# Fitting a helical minibinder to a DUF2116 Zn-ribbon protein

The site on this DUF2116 family Zn-ribbon domain-containing protein poses a problem of mixed chemistry. Its strands expose aliphatic and aromatic side chains among polar ones, while nearby loops carry both positive and negative charges. A binder has to cover the nonpolar surface while compensating the polar groups for any water it displaces.

Target sequence: MDRFCLDCNGLLKGRSDKKFCDDQCRSNYNNRLKADDHSFLKQVNGILKKNRAILMQKNPDGKTKVKREVLLRKGFDFNFHTHLHATQKGTTYFFCYEYGYLQLENDEVLLVKREEK

Starting minibinder, 69 residues: SKEEVREARSRLTWLIDYLDFVQSILAEVAGSGNFHLIRSAIRKIITTKREIRETSEKVIRLEKELAAQ

The two are predicted to dock like this:
Amino acid sequence: MDRFCLDCNGLLKGRSDKKFCDDQCRSNYNNRLKADDHSFLKQVNGILKKNRAILMQKNPDGKTKVKREVLLRKGFDFNFHTHLHATQKGTTYFFCYEYGYLQLENDEVLLVKREEK
Amino acid sequence: SKEEVREARSRLTWLIDYLDFVQSILAEVAGSGNFHLIRSAIRKIITTKREIRETSEKVIRLEKELAAQ
Repeated sequence: MDRFCLDCNGLLKGRSDKKFCDDQCRSNYNNRLKADDHSFLKQVNGILKKNRAILMQKNPDGKTKVKREVLLRKGFDFNFHTHLHATQKGTTYFFCYEYGYLQLENDEVLLVKREEK
Repeated sequence: SKEEVREARSRLTWLIDYLDFVQSILAEVAGSGNFHLIRSAIRKIITTKREIRETSEKVIRLEKELAAQ
């Protein structure tokens, strides 16, 4: 039964437990897997970092109200946040790291900031 | 003017929302022993309550001026 290298798909010779032609093929394979994982994490974190930067730019004093369209024009993505904060009254704030937002009536958004230690 | 009344009422509304937010933060950190975060939350509550009082008084004044026209 023929066995093939996981990296180059070349025919494997020698022991039956061999999975790669050599150390270079093993390294190439593992590097590709690592690169794919980094790309996915980078894409997601990039969206979150952009959201945080927009909120920071629009909320220098830690509390303010802005139009929803102002955020959208900057490229803010309401579908990406790191976590939620619910108040005792049941109001839910969305956060991108330390910067949060609450969507209000009339297409307005309350921007808040939570201090981190 | 009618626009000034609307703006003052809008500010009052979101300050009340913000007060709710900072009060919830204090409740969360109150037992933590992090006195920097506790003091910061208390300071924001005090300041926000003052702003609410000032804005409420402004709304009352502006509505009286509008009604006298």

All structures here, and all verdicts on whether binding rises, falls or holds, are computed rather than measured.

In the starting model, binder helix 1 lies across the target's strands, and helix 2 reaches target K63 and E115. Each variant is built on the current lead, initially this design. Mutations always refer to the binder.

## Helix 1 on the strands, helix 2 beside the loop

With L15V+D17H in place, the binder is predicted to underperform the starting design by a wide margin. Binder L15 only grazes target K63, while D17 has a backbone hydrogen bond with target Y93. The variant cannot be placed reliably on the target, and the effects of its two mutations cannot be separated.

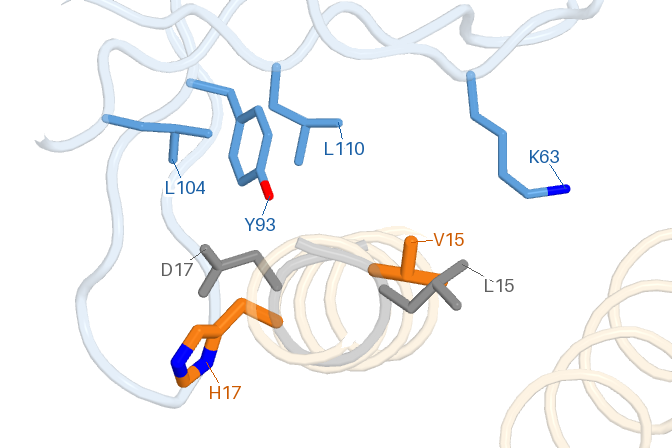
L15V+D17H is overlaid on the earlier pose near target K63, Y93, L104 and L110, with old side chains gray, new ones orange and target residues blue. Here and below, any dashes link polar atoms that lie close in one sampled model; some don't hold up in repeat predictions, and the text doesn't count them.

The W14M+H36R variant's affinity is estimated to be higher than that of the starting design. Binder M14 keeps the tryptophan's packing against target K63, K65 and L110, losing T64, and binder L15 now rests against K63. On helix 2, H36 only brushes target E115, whereas R36 forms a salt bridge with it and hydrogen-bonds to the backbone of target E116. Either the flexible methionine or the long cation could account for the gain. This variant becomes the current lead.

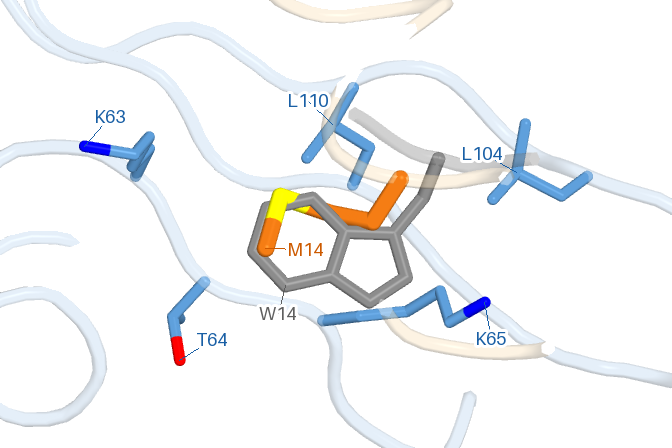
W14M is shown with target K63, T64, K65, L104 and L110.

With D17H alone, predicted binding suffers badly. The aspartate's backbone hydrogen bond with target Y93 gives way to a model with no dependable pose. In this background, replacing the small acid with an imidazole ring is enough to unsettle the complex, though the contacts do not show why.

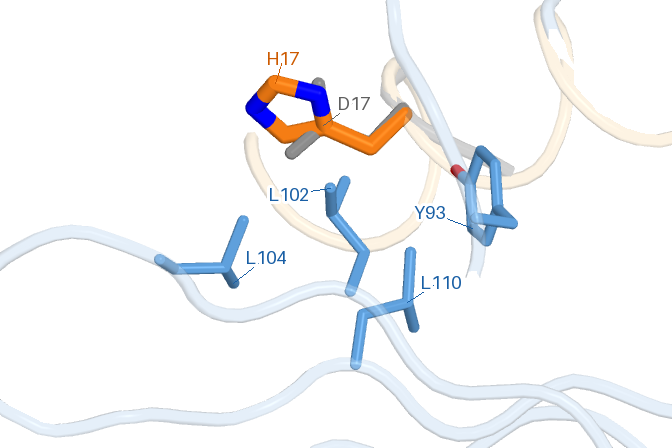
D17H is overlaid on the earlier pose near target Y93, L102, L104 and L110.

With Y18Q+E28K in place, the binder is expected to fall far short of the current lead. Binder Y18 lies against target K63 and V112, and E28 pairs with target R114. No trustworthy pose emerges. Losing aromatic surface and putting a cation beside an arginine are both plausible causes.

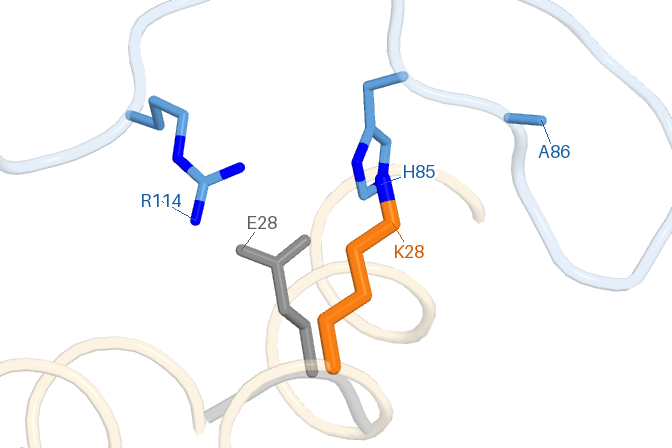
E28K is overlaid on the earlier pose near target H85, A86 and R114.

The D17R+S40N variant's affinity is estimated to be much lower than that of the current lead. The mutations affect binder D17, which bonds with target Y93, and S40, which hydrogen-bonds to target E115. Both replacements are larger and may fit poorly, but the variant's placement is too uncertain to tell.

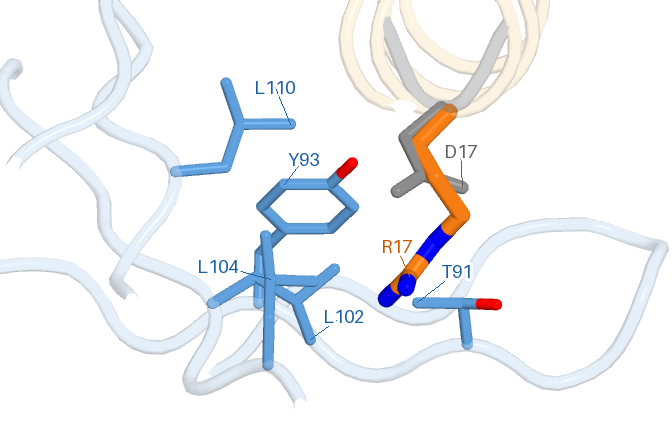
D17R is overlaid on the earlier pose near target T91, Y93, L102 and L104.

## The polar patch around target H85 and T87

For Y18T+D20N, modelled binding suffers severely. Binder D20 hydrogen-bonds to target T87 and sits against T87 and K89. Asparagine removes a charge that probably suits that lysine, while threonine lacks the reach of Y18 toward target K63 and V112. With no reliable pose, either loss could be responsible.

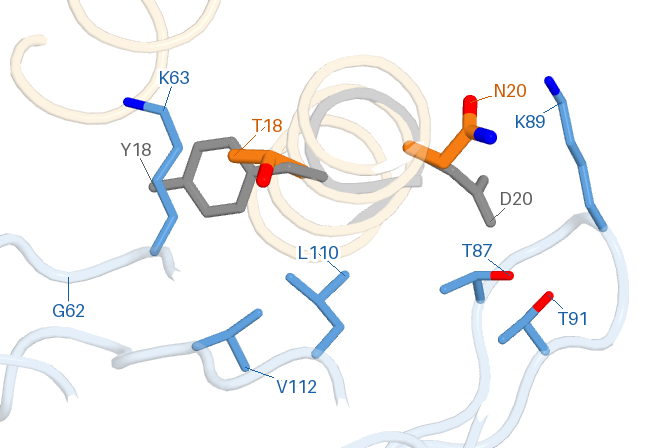
Y18T+D20N is overlaid on the earlier pose near target K63, T87, K89 and V112.

With S24E in place, the binder is predicted to underperform the current lead. Binder E24 still touches target H85 and T87 but lacks the serine's hydrogen bond to H85. Binder F21 also loses its packing against H85, as does L15 against target K63. A small hydroxyl seems to fit here better than a long carboxylate, which may nudge the helix.

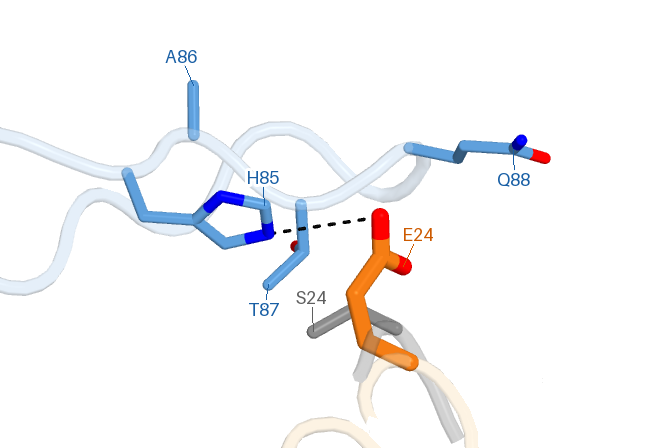
S24E is shown with target H85, A86, T87 and Q88.

The D20Q+S40I variant's affinity is estimated to be far below that of the current lead. Binder D20 and S40 hydrogen-bond to target T87 and E115, respectively. Glutamine is longer and neutral, and isoleucine has no hydroxyl to offer a carboxylate. Either change may explain why the model finds no convincing placement.

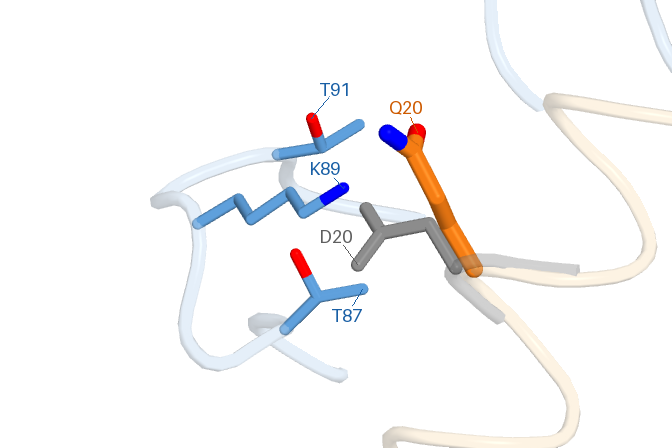
D20Q is overlaid on the earlier pose near target T87, K89 and T91.

## Target K65 and the neighboring leucines

On the matter of S10H+M14S, computed binding suffers greatly. Binder S10 hydrogen-bonds to target K65, whereas H10 bonds to target N106 instead. S14 only skims target K65, L104 and L110, giving up the methionine's packing, and binder L15 loses its hold on target K63. The new hydrogen bond apparently cannot repay these losses.

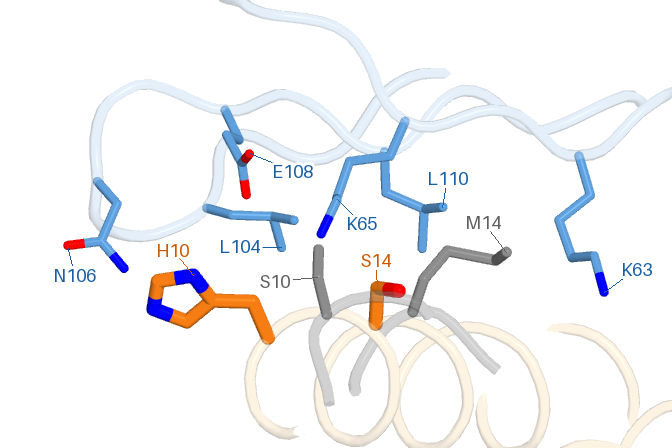
S10H+M14S is shown with target K63, K65, L104, N106 and L110.

With R11T in place, the binder is predicted to outperform the current lead by a wide margin. Binder R11 has no lasting target contact, and T11 only grazes target K65. The larger changes are nearby: binder E7 gains a salt bridge with K65, and S10 gains a hydrogen bond to target E108. Removing a long cation may let this end of the helix settle beside the lysine. That seems to outweigh E7's approach to the like-charged E108 and the loss of L15 packing against target K63. R11T is carried forward.

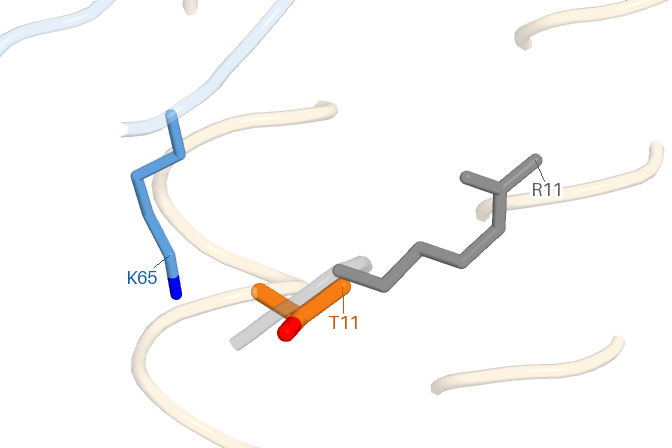
R11T is shown with target K65.

The D17H+E57R variant's affinity is estimated to be higher than that of the current lead. Binder H17 keeps the backbone hydrogen bond with target Y93 and the L102 packing that D17 has in this background, and adds packing against target L104. Binder position 57 makes no consistent contact before or after.

Better coverage of the leucines is a plausible benefit, yet D17H alone is strongly unfavorable in the earlier background. T11 may allow the ring to fit, or R57 may help indirectly, and no variant separates these possibilities. Both mutations join the current lead.

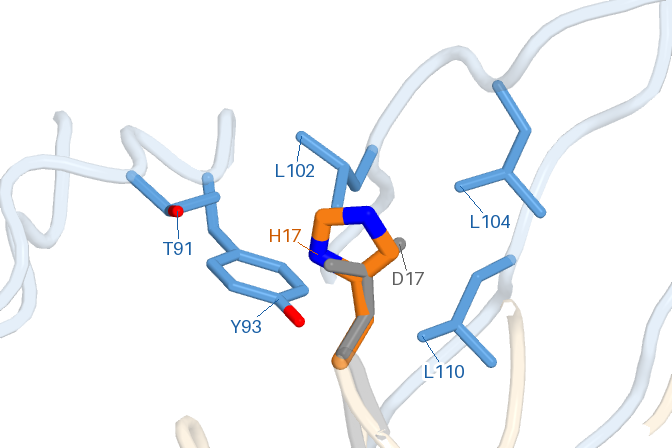
D17H is shown with target T91, Y93, L102, L104 and L110.

## The charged rim and the outer surface

For E7F+S24Q, predicted binding drops sharply. Phenylalanine cannot keep binder E7's salt bridge with target K65, although it removes an acid from beside target E108. Glutamine may be too long to reproduce S24's hydrogen bond to target H85. The pose is too uncertain to apportion the loss.

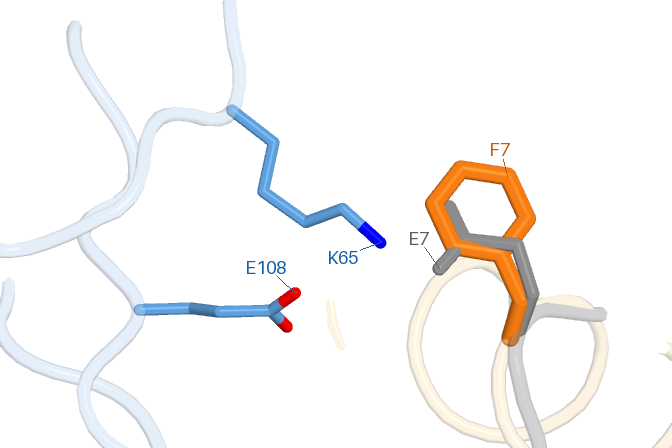
E7F is overlaid on the earlier pose near target K65 and E108.

With D20A+E28K in place, the binder is expected to trail the current lead badly. It adopts a different pose, in which A20 has none of the aspartate's contacts with target T87 and K89. Binder K28 lies against target N79 and hydrogen-bonds to its backbone, and the salt bridge with target R114 is gone. The shift suggests that one or both acids help position helix 1.

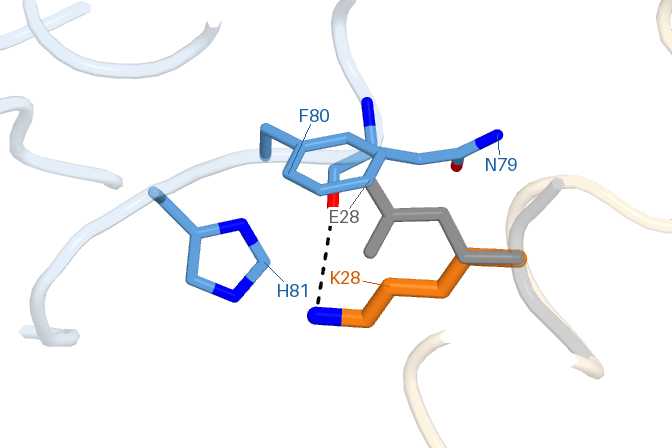
E28K is shown near target N79, F80 and H81, with the old binder overlaid on the new pose.

The E28R+R36M variant's affinity is estimated to be much lower than that of the current lead. Binder R28 puts a positive charge where E28 pairs with target R114, and methionine cannot replace R36 as a hydrogen-bond donor to the backbone of target E116. No reliable pose results. Charge reversal at position 28 is a recurring suspect, but it is never tested alone.

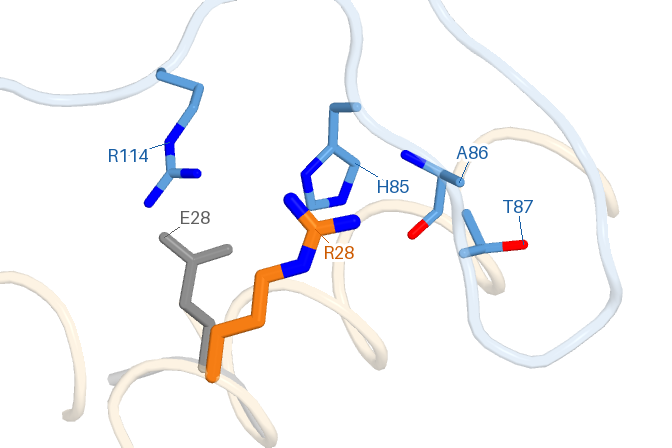
E28R is overlaid on the earlier pose near target H85, T87 and R114.

With K64A, computed binding is essentially unaffected. Neither lysine nor alanine at this helix 2 position makes a lasting target contact, which probably explains the tolerance. The current lead keeps K64.

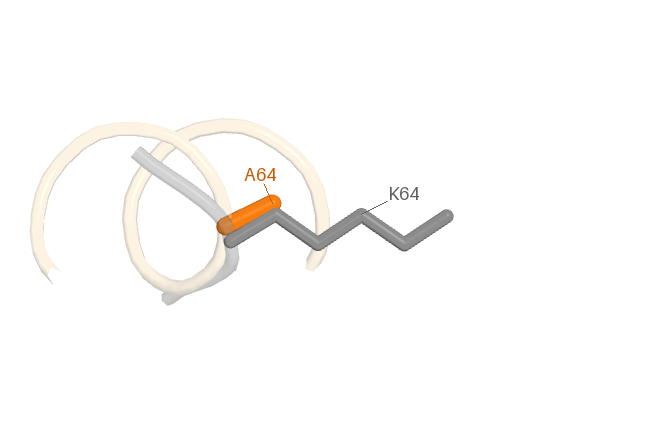
K64A is shown with no target residue near enough to draw.

With E7D+N34Q in place, the binder is predicted to underperform the current lead severely. Aspartate keeps binder E7's charge but may be too short to reach target K65. N34, in the binder's loop, makes only glancing contact with target K117. The variant has no dependable placement, so an effect of the loop mutation cannot be excluded.

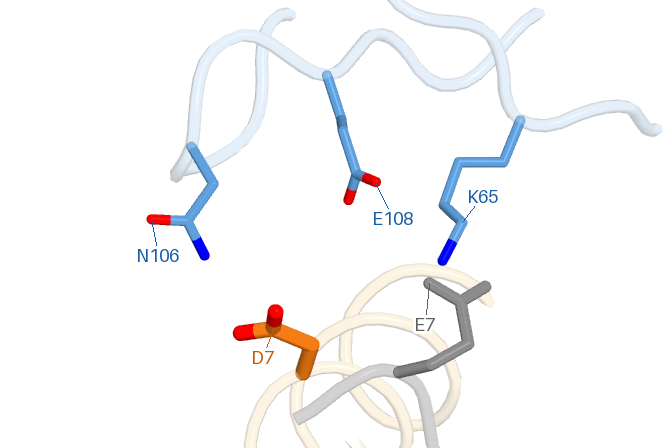
E7D is overlaid on the earlier pose near target K65, N106 and E108.

## The whole interface

The best design in the series carries R11T+W14M+D17H+H36R+E57R. It is predicted to bind far better than the starting design, and its interface is modelled with confidence.

Final sequence: SKEEVREARSTLTMLIHYLDFVQSILAEVAGSGNFRLIRSAIRKIITTKREIRETSRKVIRLEKELAAQ

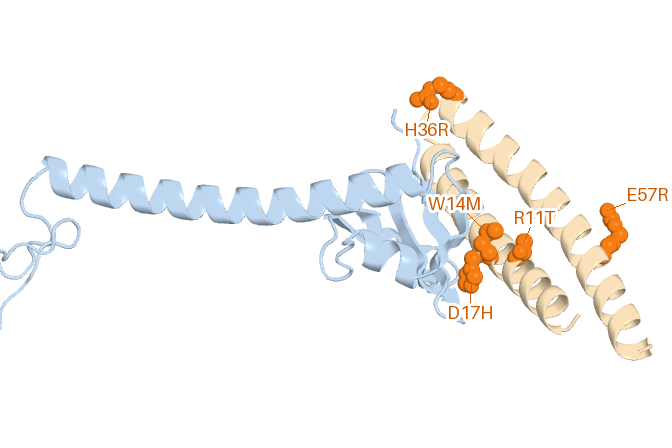
The final complex shows the target in pale blue and the binder in pale orange, with side chains that differ from the start as orange spheres.

The predictions favor a helix that covers the strands with substantial side chains. Binder M14 lies against target K63, K65, L104 and L110, and Y18 against K63 and V112. Binder F21, which is never varied, covers target H85, Y93, F95 and V112. Histidine at binder position 17 reaches target L102 and L104, but is favored only in the design that also has T11 and R57.

Around this core, the models prefer polar groups of matching charge and length. On helix 1, these are E7 for target K65, S10 for K65 and E108, D20 for T87 and K89, S24 for H85, and E28 for R114. On helix 2, R36, S40 and K44 engage the target's loop at E115 and E116, while E51 pairs with target K63, although K44 and E51 are untested.

The single mutations argue for threonine over arginine at binder position 11 and serine over glutamate at 24. Less directly, the paired mutations suggest avoiding small polar residues at 14 and 18, a cation at 28, and loss of the glutamate at 7, the aspartate at 20 or the hydroxyls at 10 and 40.